Designing a nanobody against the small subunit of exodeoxyribonuclease 7

The target is the small subunit of exodeoxyribonuclease 7 from Actinomycetes, part of an enzyme that degrades single-stranded DNA.

Target sequence: MTNAGTDDANADVREFGYERARDELVNVVKMLEQGGLDLDDSLQLWERGEALAQRCEEHLAGARERVEQALSLTDDEDEDDEYEDEDED

Starting binder, a 120-residue nanobody: QVQLQESGGGLVQPGGSLRLSCAASGLISSSNAMSWYRQAPGKERELVATTFYGSPLTQYADSVKGRFTISRDNAKNTVSLQMNSLKPEDTAVYYCNLNEVEGGEAYEYWGQGTQVTVSS

Structure prediction before any mutation:
């Protein structure tokens, strides 16, 4: 085992993109839901889930900011009109 | 679509050892957990061990801690269960299980099972 310091096990989460962090979080939650874990194992898994959830939130905050910037740049009537006329002649 | 194929089961005497293997075909997502479950006659299926891709965590049922070791080889898409100091109560059908997440959705797959019998 190469973990003389186990902080590397969750430090890698800082490098995860959104999709990887989300998908690993879903796995972690599913394994916690399965049960059968002792307290120490459950705590370790929960701590990884916390790190993954925080990483996801970081990405979502960044994406929200970029969407708000894009909407600000297109704020002056770039939306489609809400109705259309059919020409019934 | 993922298929799981177990191997390595058999008949062994108490105190003996076996190594189970599970080969996954079509494994694509790096966000997955592979587990071994077992079901003895007349009993509910129970978790034996779990390993995660992307984490050093391994998890074991209390009844097998210290005797069983789960490991995986990502290059071969296989997970193994080394079973030492086997007891008659370890007799069961052992099932490989894969939980993978793709696009935020979880998918679960089971192998057909392999029989382990511990008897003298």
């Amino acid at each position: 085992m190469t973990n003389a310091g186990t902080d590397d096990a969750n430090a890698d989460v800082r490098e995860f993109g959104y999709e990887r962090a989300r998908d690993e979080l879903v796995n972690v939650v599913k394994m916690l839901e399965q049960g059968g874990l002792d307290l120490d194992d459950s705590l370790q898994l929960w701590e990884r889930g916390e790190a993954l959830a925080q990483r996801c939130e970081e990405h979502l905050a960044g994406a929200r900011e970029r969407v708000e910037q894009a909407l600000s740049l297109t704020d002056d009537e770039d939306e489609d009109d809400e109705y259309e006329d059919e020409d019934e002649d | 679509q993922v298929q799981l194929q177990e191997s390595g089961g058999g008949l062994v005497q108490p105190g003996g050892s076996l190594r189970l293997s599970c080969a996954a075909s079509g494994l694509i997502s790096s966000s997955n957990a592979m587990s071994w479950y077992r079901q003895a006659p007349g009993k509910e299926r129970e978790l034996v061990a779990t390993t995660f891709y992307g984490s050093p965590l391994t998890q074991y049922a209390d009844s097998v801690k210290g005797r069983f070791t789960i490991s995986r080889d990502n290059a071969k898409n296989t997970v193994s269960l080394q079973m030492n100091s086997l007891k008659p109560e370890d007799t069961a059908v052992y099932y490989c299980n894969l939980n993978e997440v793709e696009g935020g959705e979880a998918y679960e797959y089971w192998g057909q099972g392999t029989q382990v019998t511990v008897s003298s």

The site on the target spans two helical stretches and the loop between them. It offers hydrophobic side chains (Val26, Val28, Met31, Leu37, Leu45) among acidic ones (Asp23, Asp38, Asp41), basic ones (Arg20, Lys30, Arg48) and amides (Asn27, Gln34, Gln44).

At the start, the binder's Phe52, in the CDR2 loop, rests against target Met31 and Leu45. CDR1 and CDR3 meet the helix around target Asp23 and Asn27, while framework Lys65 forms salt bridges with target Asp38 and Asp41. Numbering runs sequentially along each chain and follows no antibody scheme, and every mutation is in the binder. None of these binders has been made or tested; all structures and outcomes are computed.

1. With Phe52Gly, Asn99Ala and Gly104Asp introduced, the predicted affinity of the binder for the target falls. In the starting binder, Phe52 covers target Met31 and Leu45, Asn99 hydrogen-bonds to target Lys30, and the Gly104 backbone bonds to target Asp23. The variant cannot be placed reliably. Losing the ring, losing the amide and putting an acid near another acid could each contribute. The starting sequence remains the working design.

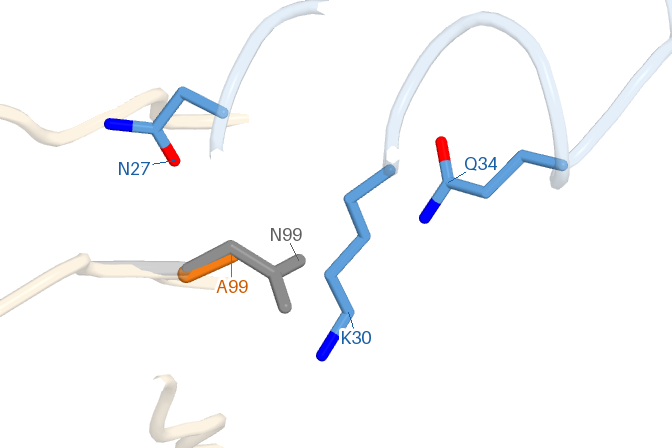
Asn99Ala overlaid on the earlier pose, with the old side chain gray, the new one orange, and target Asn27, Lys30 and Gln34 blue. Only one of the repeated predictions is pictured each time, with dashes for its possible hydrogen bonds; only those that persist from model to model count as bonds in the text.

2. If the binder acquires Thr58Asn, the complex is expected to be more stable. Threonine and asparagine both only graze target Asp41, so direct contacts do not explain the gain. Elsewhere, binder Phe52 reaches target Val28, and binder Tyr60 forms a backbone-to-backbone hydrogen bond with target Asp38, which suggests that CDR2 and its neighbors settle more closely. Asn58 enters the working design.

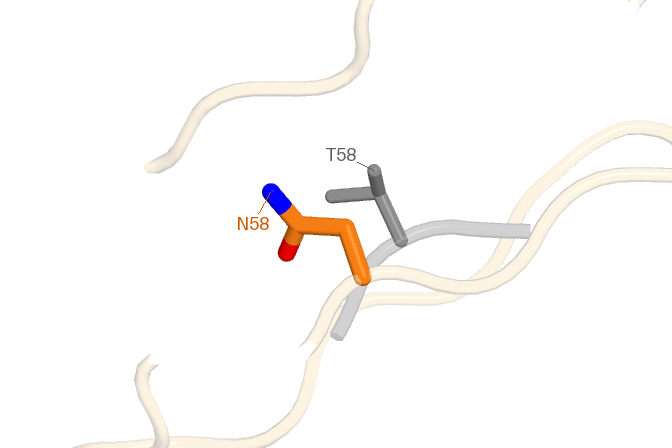
Thr58Asn, with no target residue near enough to be drawn.

3. Under Leu57Phe, Asn99Asp and Gly104Asp, predicted affinity goes down sharply. Beforehand, binder Leu57 lies against target Ala9 and Arg48, Asn99 hydrogen-bonds to target Asn27 and Lys30, and Gly104 bonds to target Asp23. Afterward there is no dependable model of the complex. Two added negative charges may suit this acidic target poorly, though the larger ring could also be responsible. All three are dropped.

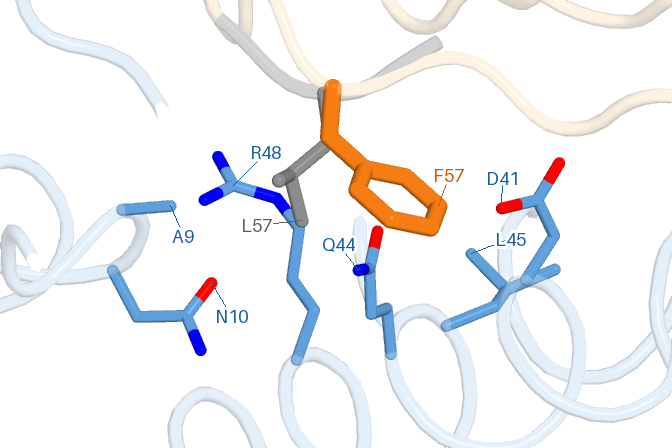
Leu57Phe overlaid on the earlier pose, near target Ala9, Gln44, Leu45 and Arg48.

4. With Asn99Arg introduced, computed affinity falls, and the binder's position becomes uncertain. The asparagine sits against target Lys30 and hydrogen-bonds to it. Arginine would put a longer, positively charged group beside that lysine, so crowding and repulsion are both plausible causes. The working design keeps Asn99.

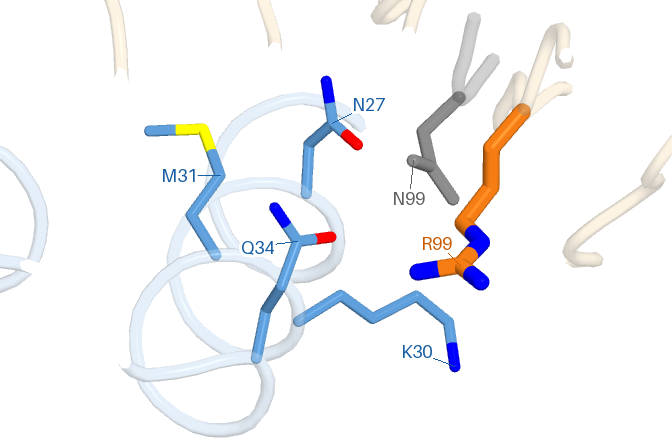
Asn99Arg with target Asn27, Lys30, Met31 and Gln34.

5. If the binder takes on Thr50Phe, Gln59Arg and Asn99Gln, the modelled complex is less stable. Binder Phe50 touches target Leu37 as well as Met31, Arg59 adds a hydrogen bond to target Gln44, and Gln99 bonds to target Gln34 in place of Lys30. However, binder Tyr60 loses its backbone hydrogen bonds to target Asp38 and Asp41, and binder Lys65 loses close contact with Asp38. These losses may outweigh what the larger side chains add, and the design is set aside.

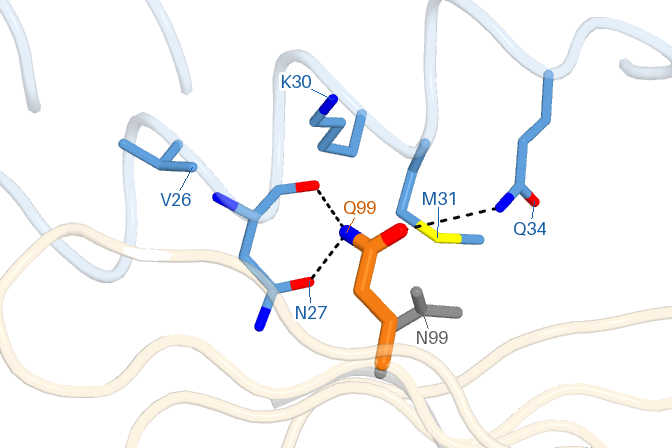
Asn99Gln with target Val26, Asn27, Lys30, Met31 and Gln34.

6. Under Phe52Tyr, predicted affinity goes down. The phenylalanine nestles among target Asn27, Val28, Met31 and Leu45, whereas the tyrosine variant has no well-defined placement. The only difference is a hydroxyl, which probably lacks room or a hydrogen-bond partner in this mostly nonpolar patch. Phe52 stays.

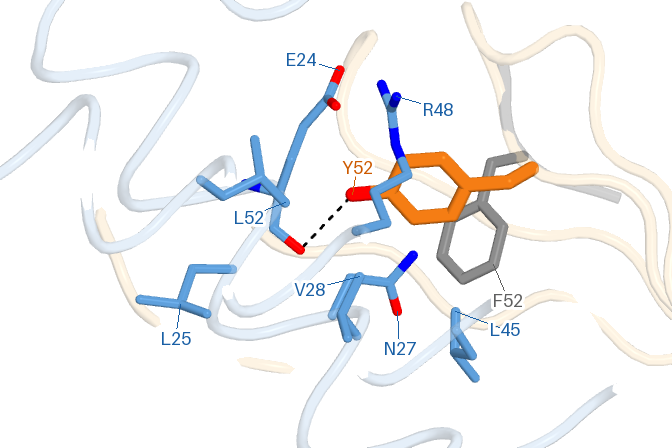
Phe52Tyr among target Glu24, Asn27, Val28, Leu45 and Arg48.

7. With Ser55Leu in place, the binder's expected affinity falls. The serine only skims target Arg48, and the variant yields no trustworthy structure, so contacts leave the result unexplained. A small polar residue may simply suit this part of CDR2 better. The serine is retained.

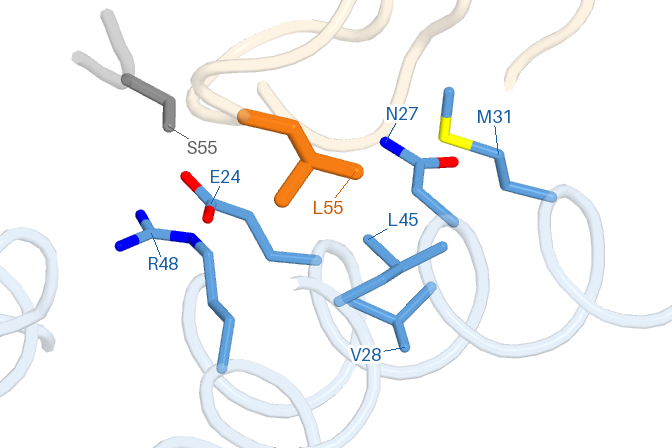
Ser55Leu with target Glu24, Val28, Leu45 and Arg48.

8. If the binder acquires Ser31His, Thr50Leu and Gly104Asn, the complex is predicted to be much less stable. In the working design, Ser31 and Gly104 both meet target Asp23, and Thr50 leans on target Met31. Each replacement is larger, so crowding is a reasonable guess, but the new contacts cannot be established and no single mutation can be blamed. None is kept.

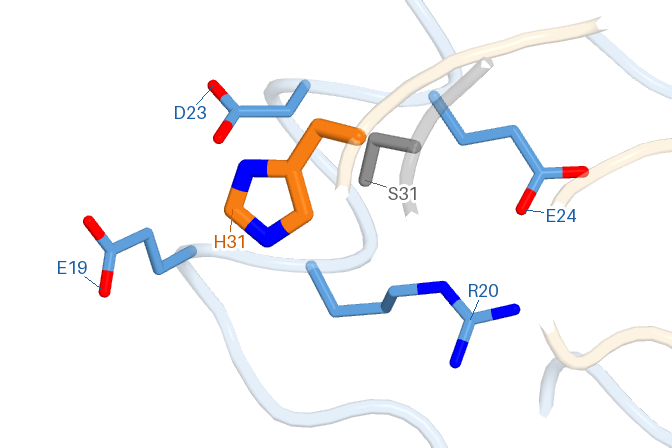
Ser31His with target Glu19, Arg20, Asp23 and Glu24.

9. Under Ser35Arg, computed affinity drops steeply, and no clear binding arrangement emerges. The serine makes only glancing contact with target Met31. A long, charged side chain probably fits badly beside that methionine, a reminder that little contact need not mean spare room. The working design keeps Ser35.

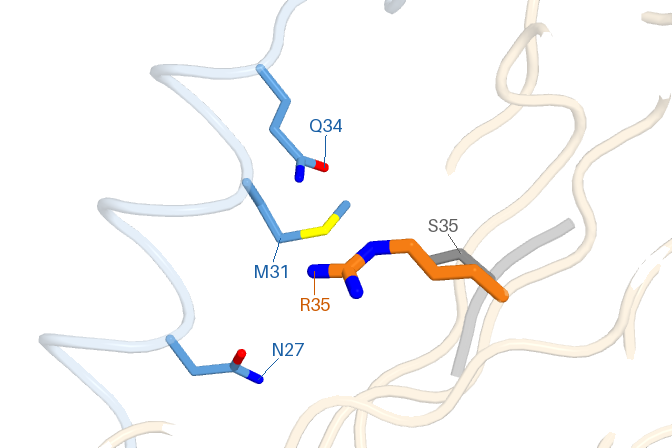
Ser35Arg with target Asn27, Met31 and Gln34.

10. With Ala106Glu introduced, predicted affinity rises. Alanine hardly reaches target Lys30, but glutamate forms a salt bridge with it and also lies against target Val26. Its carboxylate suits the lysine and its methylene groups suit the valine, apparently more than repaying a lost contact between binder Val101 and target Asn27. Glu106 joins Asn58 in the working design.

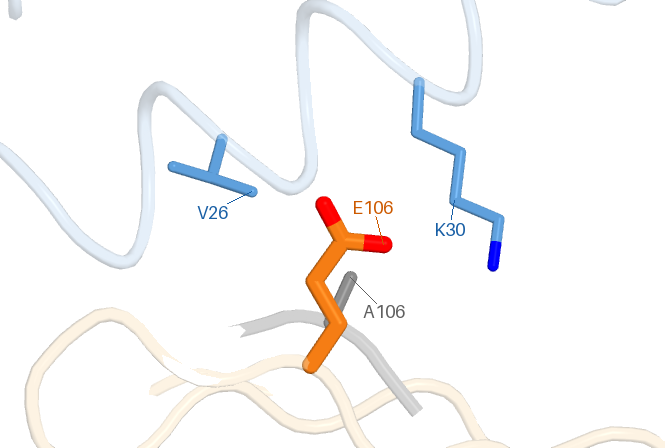
Ala106Glu with target Val26 and Lys30.

11. If the binder acquires Ser31Arg, the complex is expected to be far less stable. The serine rests on target Asp23, with a backbone hydrogen bond to target Asn27. Arginine could in principle pair with the aspartate, yet the variant finds no convincing fit. Its bulk may be hard to accommodate in this particular binder, and the working design is unchanged.

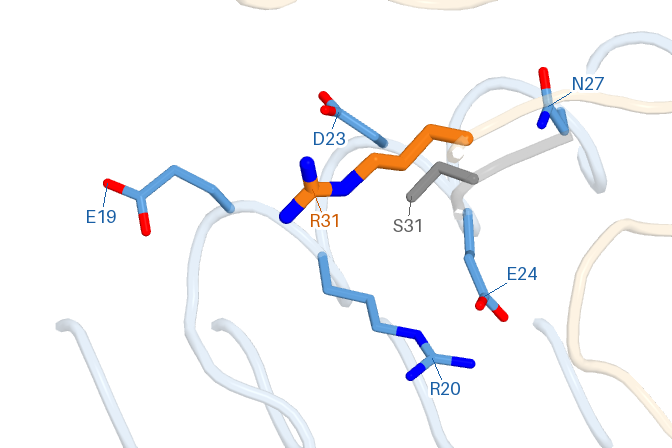
Ser31Arg with target Glu19, Arg20, Asp23, Glu24 and Asn27.

12. Under Asn58Lys, Val101Trp and Glu102Tyr, predicted affinity goes down a long way. Of the original binder residues, only Val101 makes substantial contact, with target Asp23 and Val26. Tryptophan may be too large for that spot, although the variant's geometry is unresolved and the other mutations may also matter. All three are discarded.

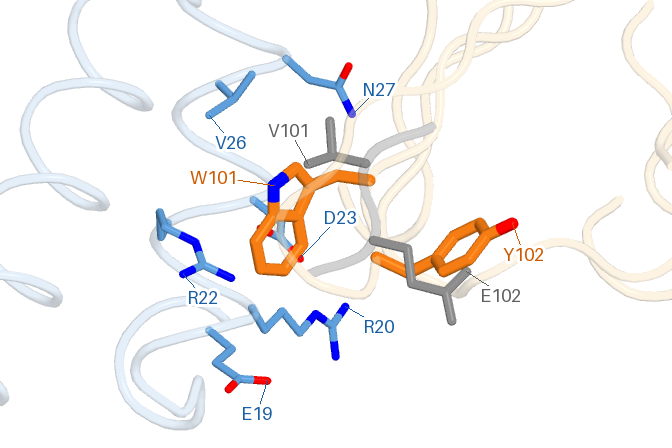
Val101Trp and Glu102Tyr overlaid on the earlier pose, near target Arg22, Asp23, Val26 and Asn27.

13. With Gln59Val introduced, modelled affinity rises. Valine touches the same target residues as glutamine, Leu37, Asp41 and Leu45, but its compact nonpolar side chain is probably a better match for the leucines. Binder Leu47 and Leu57 gain contacts with target Gln34 and Leu45 respectively, and the backbones of binder Asp62 and target Gly36 become hydrogen-bonded. Binder Tyr37 loses its bond to target Gln34. Val59 is carried forward.

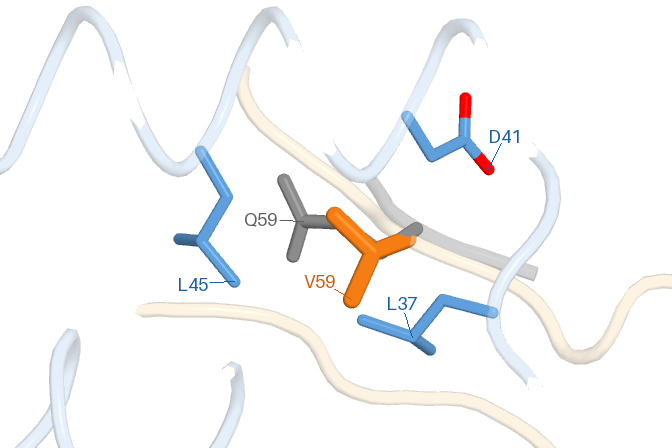
Gln59Val with target Leu37, Asp41 and Leu45.

14. If the binder takes on Ser31Arg, Asn32Ser and Pro56Gly, the predicted complex is more stable. Binder Arg31 keeps the backbone bond to target Asn27, adds a salt bridge with target Asp23 and lies along target Arg20, while Ser32 and Gly56 make little or no contact. Among other shifts, binder Tyr37 regains its hydrogen bond to target Gln34, and binder Asn99 loses its bond to target Lys30. Since Ser31Arg alone fares badly in design 11, context evidently matters: Ser32, Gly56 or the previously acquired Val59 may let the arginine fit. All three mutations enter the working design.

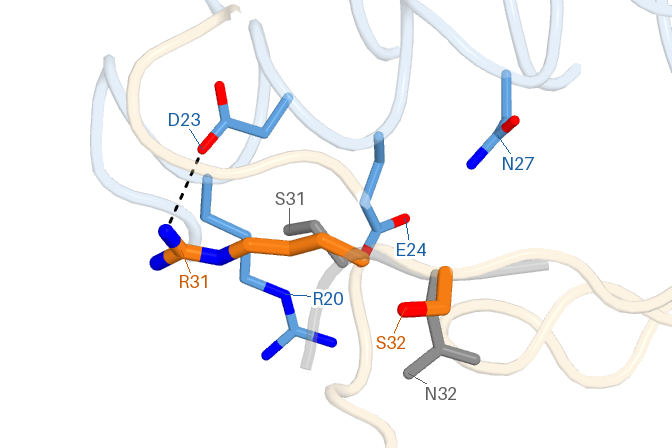
Ser31Arg and Asn32Ser with target Arg20, Asp23, Glu24 and Asn27.

15. Under Gly104Pro, expected affinity goes down. The glycine backbone hydrogen-bonds to target Asp23, whereas proline loses that bond and merely brushes target Arg22. The bond between binder Tyr37 and target Gln34 also disappears. Proline has no backbone NH and restricts the shape of a loop, either of which could explain the result. Gly104 stays.

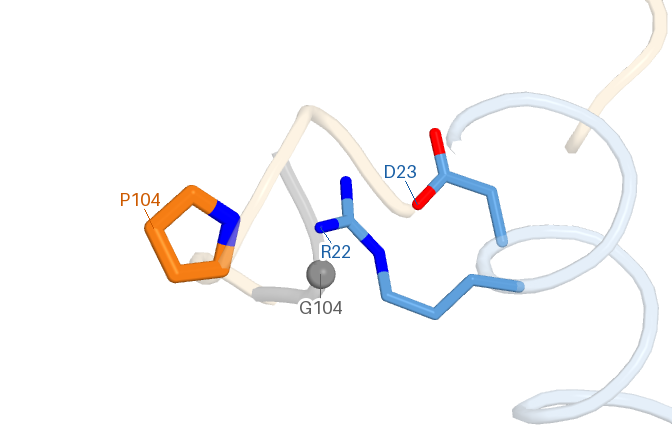
Gly104Pro with target Arg22 and Asp23.

16. With Val59His introduced, predicted affinity falls sharply. Histidine still touches target Leu37 and Asp41 and even adds a hydrogen bond to the aspartate. But binder Tyr60 loses its backbone bond to target Asp38, and binder Ala33 and Tyr37 lose close contact with target Asn27 and Gln34 respectively. As with Arg59 in design 5, a bulky polar residue here may disturb the adjacent backbone pairing. Val59 is retained.

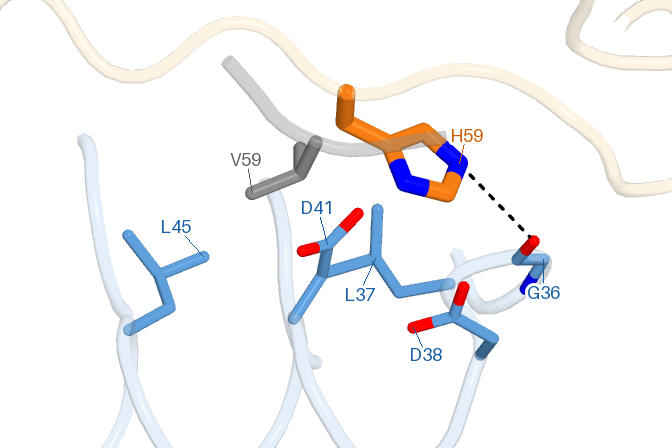
Val59His with target Gly36, Leu37, Asp38, Asp41 and Leu45.

17. If the binder acquires Gly103Arg, the complex is computed to be about as stable as before. Both glycine and arginine stay at the fringe of target Arg22 and Asp23, and no salt bridge forms. The side chain probably remains mostly in solvent. The mutation is not adopted.

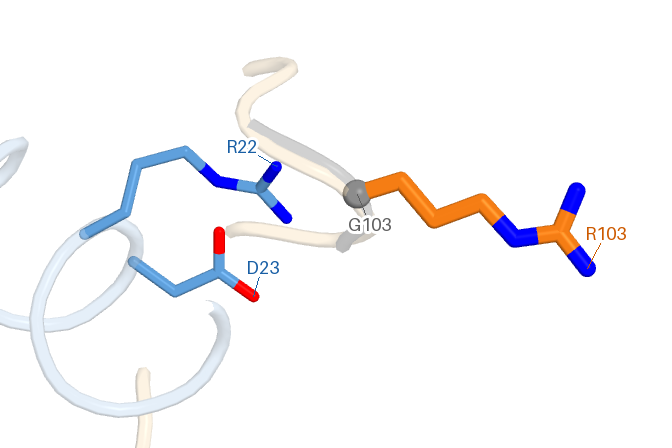
Gly103Arg with target Arg22 and Asp23.

18. Under Leu57Ile, Glu102Asp and Gly103Arg, predicted affinity holds roughly steady. Isoleucine preserves the contacts with target Gln44 and Arg48 but gives up target Leu45, which binder Val59 picks up, perhaps in compensation. The two CDR3 positions have scant contact before or after. The working design stays as it is.

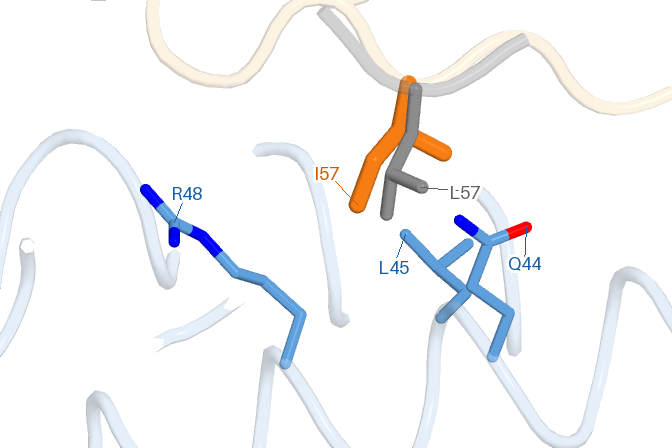
Leu57Ile with target Gln44, Leu45 and Arg48.

19. With Leu57Glu introduced, modelled affinity falls steeply, and the binder can no longer be positioned with any certainty. The leucine lies across target Gln44, Leu45 and Arg48. Glutamate might seem a natural partner for the arginine, but it would also bring a charge against target Leu45, and nonpolar contact appears to matter more here. Leu57 stays.

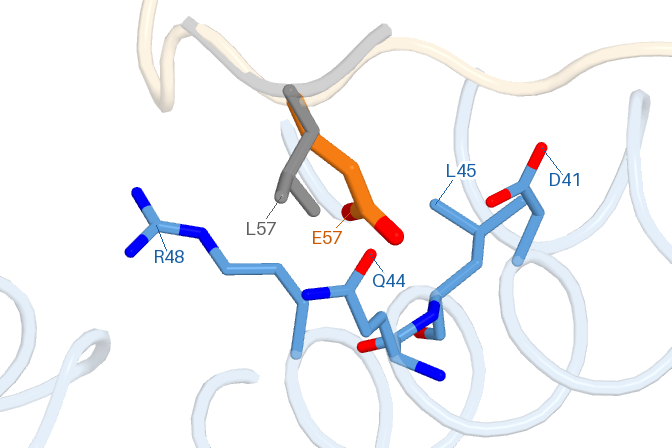
Leu57Glu with target Asp41, Gln44, Leu45 and Arg48.

The best binder overall is design 14, which carries Ser31Arg, Asn32Ser, Pro56Gly, Thr58Asn, Gln59Val and Ala106Glu. It is predicted to bind far better than the starting nanobody, and its interface is modelled with confidence.

Final sequence: QVQLQESGGGLVQPGGSLRLSCAASGLISSRSAMSWYRQAPGKERELVATTFYGSGLNVYADSVKGRFTISRDNAKNTVSLQMNSLKPEDTAVYYCNLNEVEGGEEYEYWGQGTQVTVSS

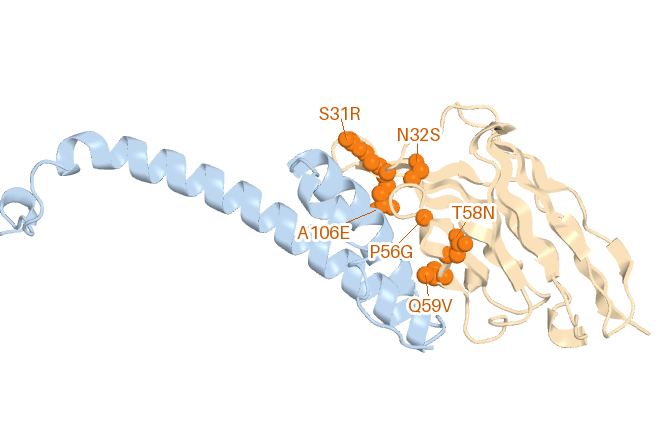
The whole final complex, with the target pale blue, the binder pale orange, and side chains that differ from the start as orange spheres.

Against this target, the predictions favor a hydrophobic CDR2 with closely fitted side chains. That means phenylalanine at binder position 52 for target Val28, Met31 and Leu45, leucine or perhaps isoleucine at 57 beside target Gln44 and Arg48, and valine at 59 against target Leu37. They also favor a close approach to the target's loop, where binder Tyr60 and Asp62 make backbone hydrogen bonds and binder Lys65 pairs with target Asp38 and Asp41. Asparagine at binder position 58 seems to help indirectly.

Around this center, the predictions favor well-placed polar partners: binder Glu106 and Glu108 for target Lys30, binder Asn99 for target Asn27, and the backbone of binder Gly104 for target Asp23. Binder Arg31 also pairs with that aspartate, but is favored only in the design that also has Ser32, Gly56 and Val59.

In the binder, the predictions argue against a hydroxyl on the ring at 52, leucine at 55, an acid at 57, histidine at 59, arginine at 35 or 99, and proline at 104. They also suggest that a new side-chain hydrogen bond is a poor trade when existing backbone bonds are lost with it.